# Fitting a nanobody to a helical patch of an archaeal flavodoxin-like protein

The site posed a mixed chemical problem: its helices displayed leucine and isoleucine side chains among lysines, an arginine and an aspartate. A binder had to cover nonpolar surface while accommodating charged groups that are costly to take out of water.

The target was a flavodoxin-like domain-containing protein from a Candidatus Aenigmatarchaeota archaeon: MKIIMAFSSGDNSAEAIIDLLLSRSKKKFYNVKLSDVSKVKSFDIFELASLKVPDVVTEKLENRVSEMIRKGKKHLIISGQLSIITKYGYVPLINIEGCKNLNPWMIIFFDIIGSDSRGDQQSMDRQYALLLSTITESFLKTIKVDIKNINKSIKELSNIIKEMV

The starting binder was a 123-residue nanobody: QVQLVETGGGLVQAGGSLRLSCVASGGTSSIFNMGWFRQAPGKERDFVAGIFIEVDYTYYQDSVKGRFTISRDNAKNTVYLQMNSLKPEDTAVYYCKADYDLEDDDYESEEVWGRGTLVTVSS

Computed backbone of the complex, before any changes:
Amino acid sequence: MKIIMAFSSGDNSAEAIIDLLLSRSKKKFYNVKLSDVSKVKSFDIFELASLKVPDVVTEKLENRVSEMIRKGKKHLIISGQLSIITKYGYVPLINIEGCKNLNPWMIIFFDIIGSDSRGDQQSMDRQYALLLSTITESFLKTIKVDIKNINKSIKELSNIIKEMV
Amino acid sequence: QVQLVETGGGLVQAGGSLRLSCVASGGTSSIFNMGWFRQAPGKERDFVAGIFIEVDYTYYQDSVKGRFTISRDNAKNTVYLQMNSLKPEDTAVYYCKADYDLEDDDYESEEVWGRGTLVTVSS
């Protein structure tokens, strides 16, 4: 089974891009969204013990993926933002051990052109995505997403997901 | 053939609001993305806002975030642009664009543009 992990920086745009890709597919693919397995938007964990966020989110993600596999679901794409910025700094949402356990075939990082000037988070996310791909021995692909021409990015993604089958 | 007609343009004072409509017709079930672009005199056409039709995901150029809202009705044939806190810099011809699938399942697509509607924001 080939698992793709697709990340965006600073928002849930990866989840939406993958949703759009899959809504146009005749094959049954599953978008496993980090926003569905985490409560980072409404959770006050940042103010208590932000260093535990990666472990909690990762455990919920692993449980969700394991459940889907047990139910016979195939062609899983995990998507979401790779990190959050707290008052104490950068916190990734996925820890290294969980990423190894999920054993992705490919990690995709979306580089969204013309988005927010919060370049520090995006730079750290690129570095962390590289680390994850190296440790898991997965392919790493950066996709530049031009919001003026989203169709080009969707076409590029469609070629990638054809290789999952 | 997909066709787009924009309406709702006009003259408004700075700080005012305006709502644009884009009505799609002909083969509309293959539309997966719609958006608004604008072109000021002597400038290139620039992105404003977009929406993924099937998933209702909205996305915006940074300069309009928080002021403009793109939406659609449940029939998926009409897309709106609500423009609040308008500035003279928003003065432009606003164009609707739709991206639609060709009949093949190879993710081939085409785009279509409306004729545009003029928005003038006076100071």
């Amino acid at each position: 089974m080939k698992i793709i992990m697709a990340f965006s920086s600073g928002d849930n745009s990866a989840e939406a891009i993958i949703d759009l890709l899959l809504s146009r597919s005749k094959k049954k693919f599953y978008n496993v969204k980090l926003s569905d397995v985490s409560k980072v938007k409404s959770f006050d964990i940042f103010e208590l013990a932000s260093l535990k966020v990666p472990d909690v989110v990762t455990e919920k993600l692993e449980n969700r993926v394991s459940e889907m596999i047990r139910k016979g679901k195939k062609h899983l794409i995990i998507s979401g933002q790779l990190s959050i910025i707290t008052k104490y700094g950068y916190v990734p949402l996925i820890n290294i051990e969980g990423c190894k356990n999920l054993n992705p075939w490919m990690i995709i990082f979306f580089d969204i052109i013309g988005s927010d000037s919060r370049g520090d988070q995006q730079s750290m996310d690129r570095q962390y995505a590289l680390l994850l791909s190296t440790i898991t021995e997965s392919f790493l692909k950066t996709i530049k997403v031009d919001i003026k021409n989203i169709n080009k990015s969707i076409k590029e993604l469609s070629n990638i997901i054809k290789e999952m089958v | 053939q997909v066709q787009l007609v924009e309406t709702g343009g006009g003259l408004v004072q700075a700080g005012g609001s305006l709502r644009l409509s884009c009505v799609a017709s002909g083969g509309t079930s293959s539309i997966f993305n719609m958006g608004w672009f604008r072109q000021a005199p002597g400038k290139e056409r620039d992105f404003v806002a977009g929406i993924f039709i099937e998933v209702d995901y909205t996305y915006y150029q940074d300069s309009v975030k928080g002021r403009f809202t793109i939406s659609r009705d449940n029939a998926k044939n009409t897309v709106y642009l609500q423009m609040n806190s308008l500035k003279p810099e928003d003065t432009a011809v606003y164009y609707c664009k739709a991206d639609y699938d060709l009949e093949d399942d190879d993710y081939e697509s085409e785009e279509v543009w409306g004729r545009g509607t003029l928005v003038t924001v006076s100071s």

All structures and binding effects were computed, and none was tested experimentally. Numbering is sequential along each chain and follows no antibody scheme. Each variant was made from the best design so far, called the template.

## F32S

Binder F32, in CDR1, rested against target L20, R24 and N151. Benchmarked against the template, the serine variant ranked far lower for predicted binding. It could not be placed reliably on the target, perhaps because a small polar group could not replace the ring's broad surface.

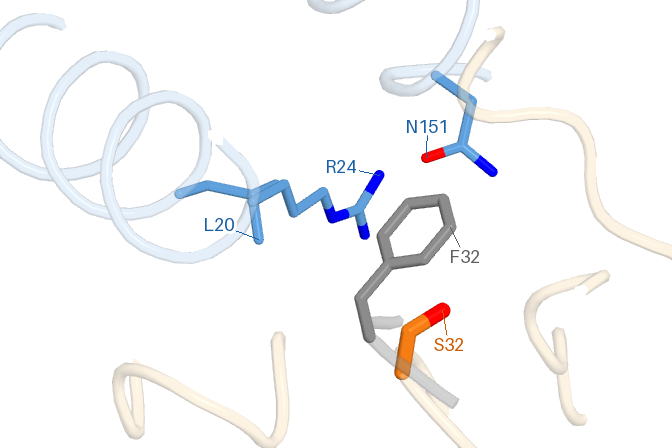
F32S beside target L20, R24 and N151, with the old side chain gray, the new one orange and target residues blue. The close-ups each come from a single predicted structure, whose polar contacts are dashed; the text counts only contacts that most of the models share.

## D106E

In CDR3, D106 only grazed target K155 and K162. With glutamate swapped in, the binder was predicted to bind much like the template, which was kept. The longer side chain hydrogen-bonded to the backbone of target K26, but that bond may simply have replaced one with water.

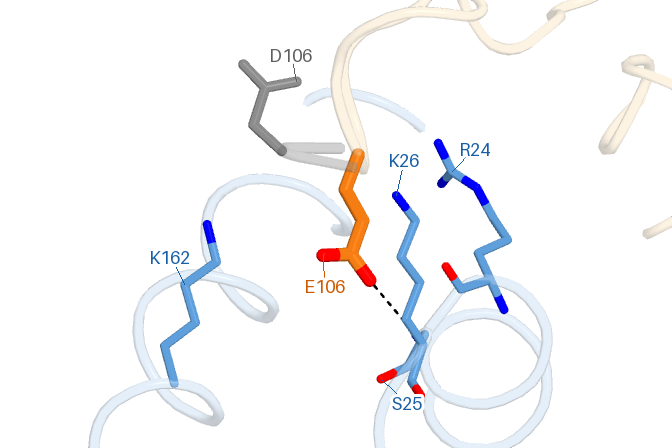
D106E with target R24, S25, K26 and K162.

## F52I

The CDR2 residue F52 covered a nonpolar patch formed by target A16, I17, L20 and I150. The isoleucine variant was computed to bind far less strongly than the template. No dependable binding geometry emerged. Hydrophobicity alone was apparently insufficient, since a shorter, branched chain probably could not span this patch.

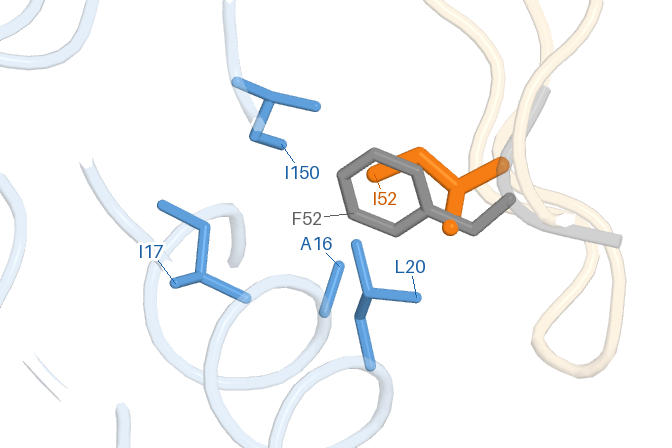
F52I with target A16, I17, L20 and I150.

## F32L

Leucine replaced the CDR1 ring that lay on target L20, R24 and N151. With F32L, the modelled association deteriorated sharply. As with serine, the binder found no trustworthy placement, which suggested that this position needed aromatic size or flatness as well as nonpolar character.

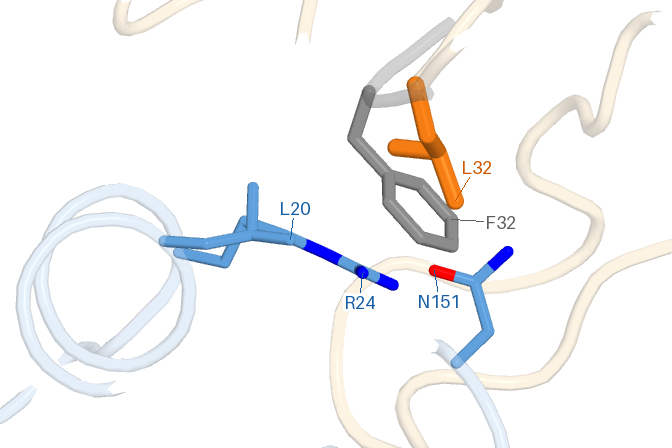
F32L with target L20, R24 and N151.

## V55Y

Binder V55, in CDR2, sat against target D19. The tyrosine variant was predicted to bind the target worse. Y55 kept that contact, hydrogen-bonded to the D19 backbone and reached target S23. These additions did not explain the decline, although accommodating a bulkier residue may have carried a cost.

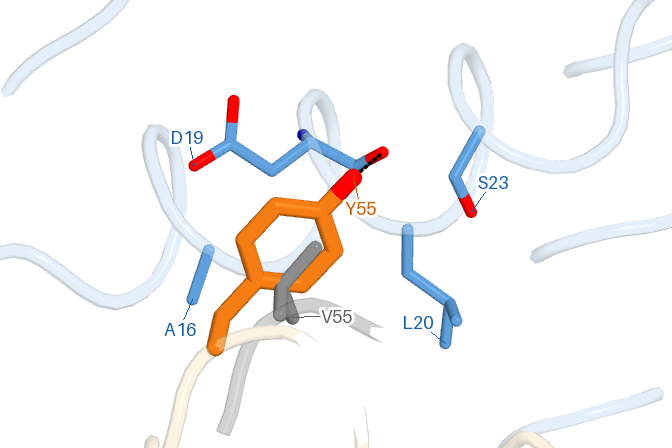
V55Y with target A16, D19, L20 and S23.

## V55L

The same valine beside target D19 was lengthened to leucine. In the calculations, V55L appeared to compromise binding. L55 touched target D19 and L20, but binder F52 lost contact with target I17, and binder Y57 with target S13. Extra bulk here probably disturbed the seating of CDR2.

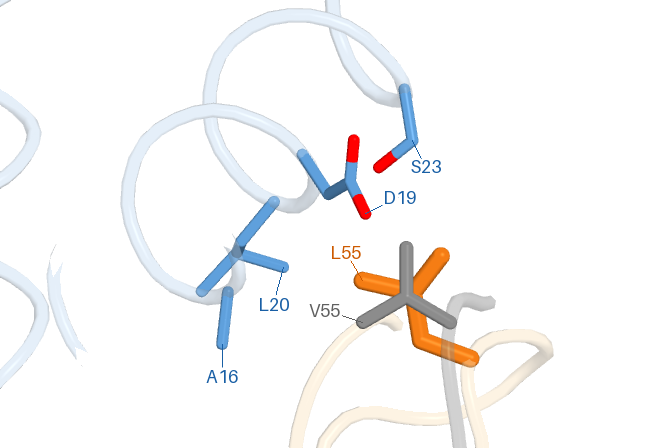
V55L with target A16, D19, L20 and S23.

## Y59N

Y59 of CDR2 leaned on target I147, a loop residue. Set against the template, the asparagine variant ranked about equally for predicted binding and was not retained. N59 still met I147, while binder V55 picked up target A16 and L20. The ring at this position thus seemed dispensable.

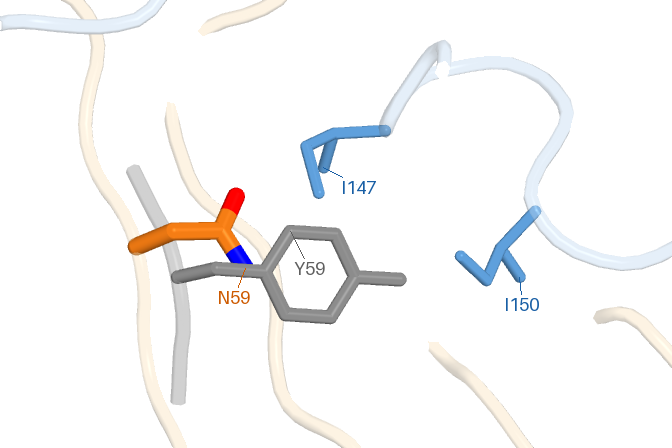
Y59N with target I147 and I150.

## E54R

Binder E54, in CDR2, made only glancing contact with target S23. Swapping in arginine gave a stronger predicted binder, which became the template. R54 lay against S23 and hydrogen-bonded to its backbone. The substitution also removed a carboxylate, however, so the gain could have come from losing glutamate rather than from the new contact.

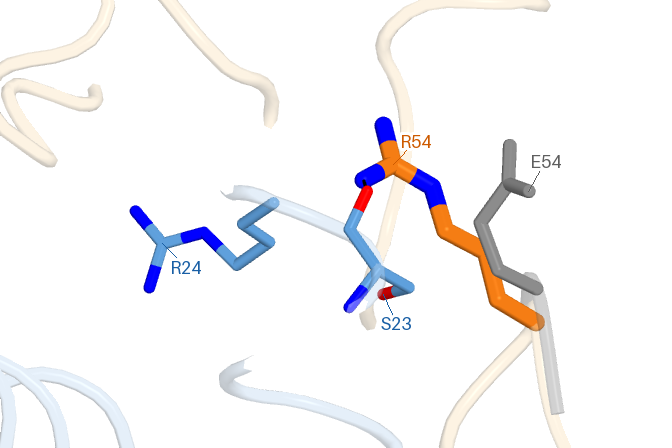
E54R with target S23 and R24.

## F52W

Tryptophan replaced the CDR2 phenylalanine over target A16, I17, L20 and I150. This variant was computed to bind far more strongly than the template and was carried forward, along with R54.

W52 preserved those contacts and extended to target I147. Nearby, binder V55 gained target L20, binder Y57 gained I147 and binder Y59 gained K148. In the binder's framework, D46 lost its salt bridge to target K148, and F47 left I147. The larger indole probably filled the nonpolar patch more completely, outweighing those losses.

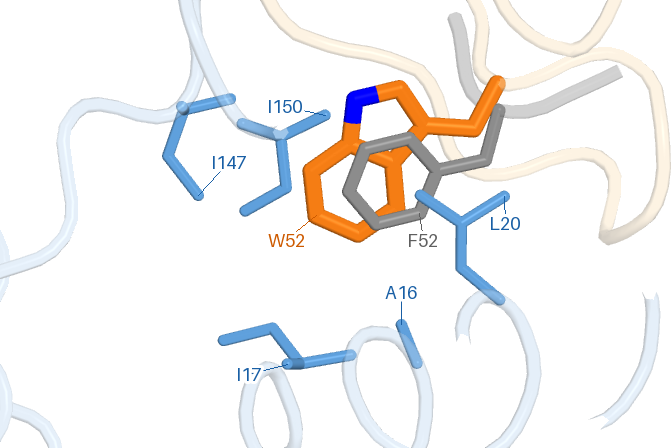
F52W with target A16, I17, L20, I147 and I150.

## D101N

In CDR3, D101 formed a salt bridge with target R24. With asparagine, similar in shape but uncharged, the modelled association deteriorated greatly.

N101 still touched R24, but the ion pair was gone. Binder F32 also lost contact with that arginine, and binder R54 now lay close to it, positive charge against positive charge. The aspartate had probably both balanced R24 and held it in place for packing.

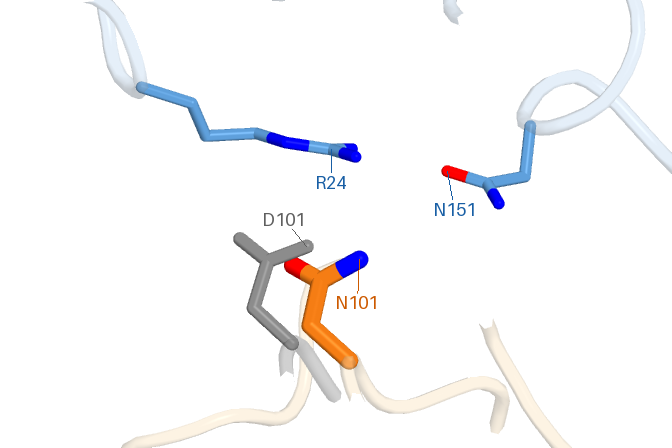
D101N with target R24 and N151.

## F32W

The CDR1 phenylalanine on target L20, R24 and N151 was enlarged to tryptophan. The variant was predicted to bind better and became the template, retaining W52 and R54. W32 kept the earlier partners and added target I150, although binder S109 lost a hydrogen bond to target N151. A broader aromatic face likely buried more nonpolar surface, consistent with the serine and leucine results.

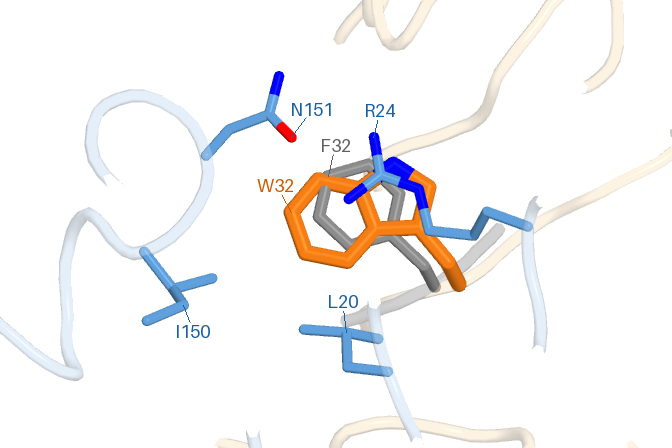
F32W with target L20, R24, I150 and N151.

## Y107D

Y107 of CDR3 nestled among target L21, R24, I154 and S158. Its hydroxyl hydrogen-bonded to the L21 backbone, and its own backbone to target N151. In the model, aspartate here appeared to compromise binding.

D107 formed a hydrogen bond with target S158 and a salt bridge with K162, while binder D104 lost its salt bridge to target K26. The new polar contacts apparently could not repay the loss of the ring's packing.

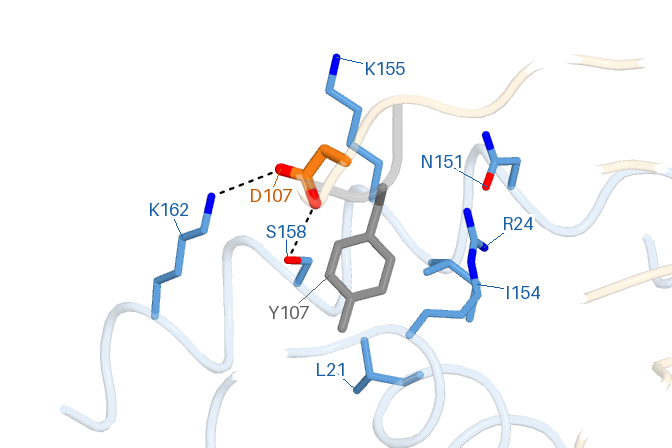
Y107D with target L21, R24, I154, S158 and K162.

## Y107S

Serine replaced the same tyrosine between target L21 and I154, keeping a hydroxyl on a much shorter side chain. Compared with the template, the variant ranked lower for predicted binding. S107 touched only target K155, and binder D105 lost its hydrogen bonds to target R24 and S25. Both substitutions suggested that the tyrosine also steadied the neighbouring stretch of CDR3.

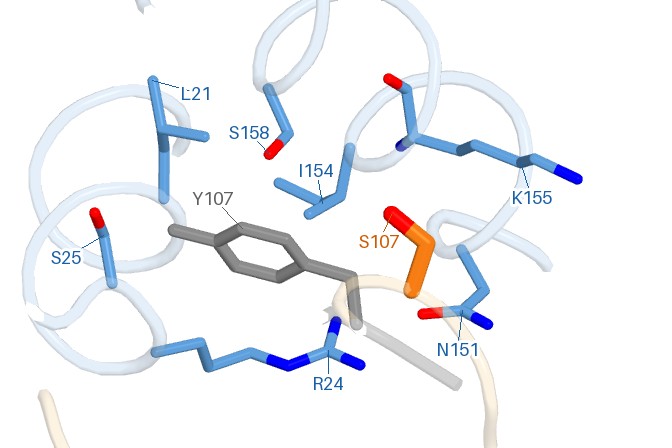
Y107S with target L21, R24, S25, I154 and K155.

## R54Y

Binder R54 rested on target S23 and bonded to its backbone. With tyrosine swapped in, the binder was expected to bind just like the template, so arginine stayed. Y54 scarcely reached S23, implying that neither the hydrogen bond nor the positive charge was essential.

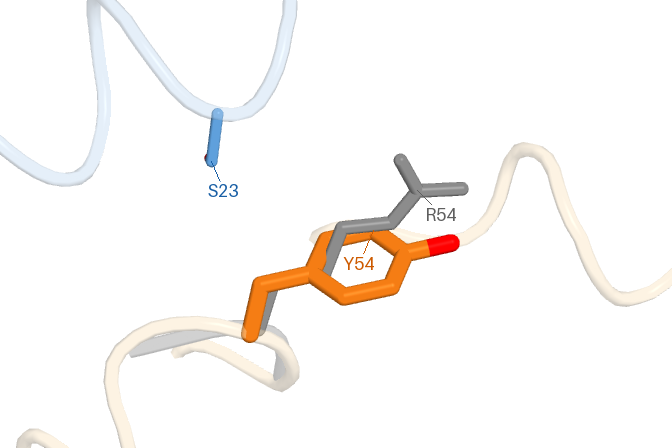
R54Y with target S23.

## Y59R

In this template, binder Y59 contacted target I147 and K148. The arginine variant was computed to bind less strongly. R59 retained only I147, and binder Y57 lost its own contact with that isoleucine. Because neutral asparagine had been tolerated earlier, positive charge near K148 seemed a likelier cause than removal of the ring.

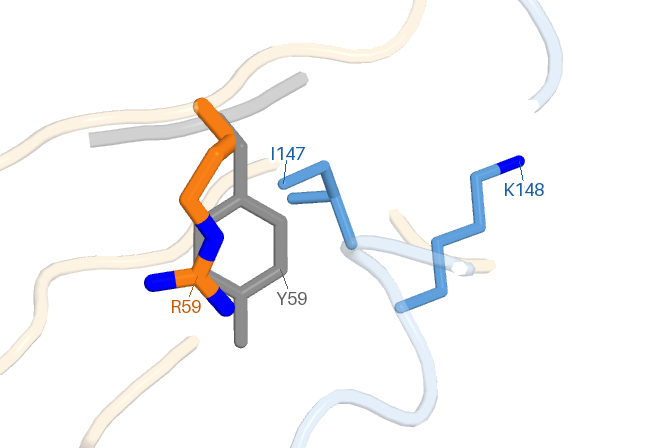
Y59R with target I147 and K148.

## R54S

The CDR2 arginine beside target S23 was shortened to serine. With R54S, the modelled association seemed to hold, and the template was unchanged. S54 hydrogen-bonded to S23, and side-chain length appeared to matter little here.

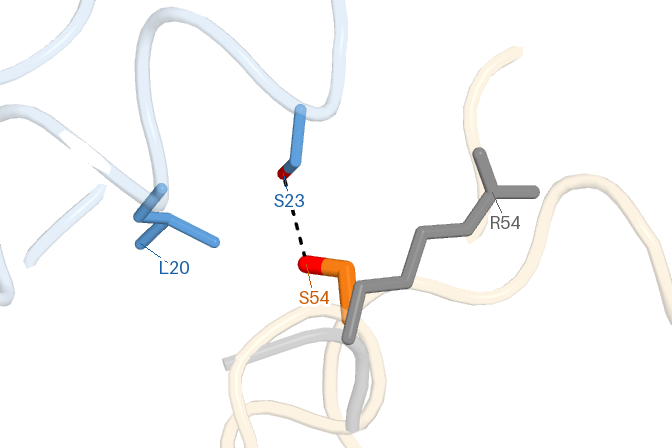
R54S with target L20 and S23.

## R54T

Threonine took the place of the same arginine against target S23. The variant was predicted to bind about the same and was not adopted. T54 touched and hydrogen-bonded to S23, while binder Y57 lost its hydrogen bond to target S13. With such different residues matching arginine, the earlier gain most plausibly came from removing glutamate.

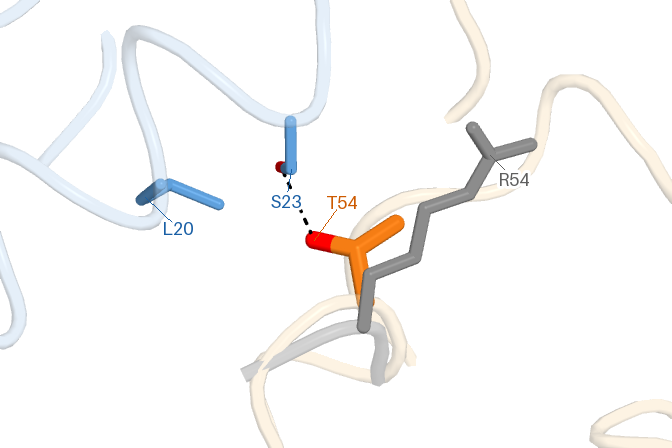
R54T with target L20 and S23.

## The resulting design

The best design combined E54R, F52W and F32W, and ranked far above the start for predicted binding, with a confidently modelled interface.

Its sequence was: QVQLVETGGGLVQAGGSLRLSCVASGGTSSIWNMGWFRQAPGKERDFVAGIWIRVDYTYYQDSVKGRFTISRDNAKNTVYLQMNSLKPEDTAVYYCKADYDLEDDDYESEEVWGRGTLVTVSS

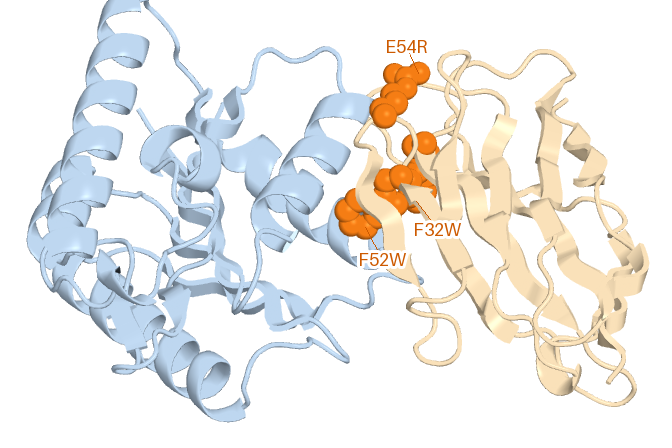
The whole final complex, with the target pale blue, the binder pale orange and the side chains that differ from the start as orange spheres.

## What this target wants from a binder

The predictions favored large aromatic side chains at binder positions 32 and 52, where tryptophans shared the nonpolar surface around target L20 and I150. They also favored a carboxylate at 101 to pair with target R24, and tyrosine at 107 to lie between target L21 and I154. Salt bridges from binder D104 and E108 to target K26 and K155 bordered this core, though neither binder residue was varied.

Position 54 accepted arginine, tyrosine, serine or threonine about equally, while the original glutamate fared worse. Valine suited position 55 better than the larger residues tried, and position 59 tolerated asparagine but not arginine. The predictions argued most strongly against giving up the aromatic rings at 32 or 52 and against neutralizing D101. They also disfavored trading the ring at 107 for a small polar group, even one that made new bonds.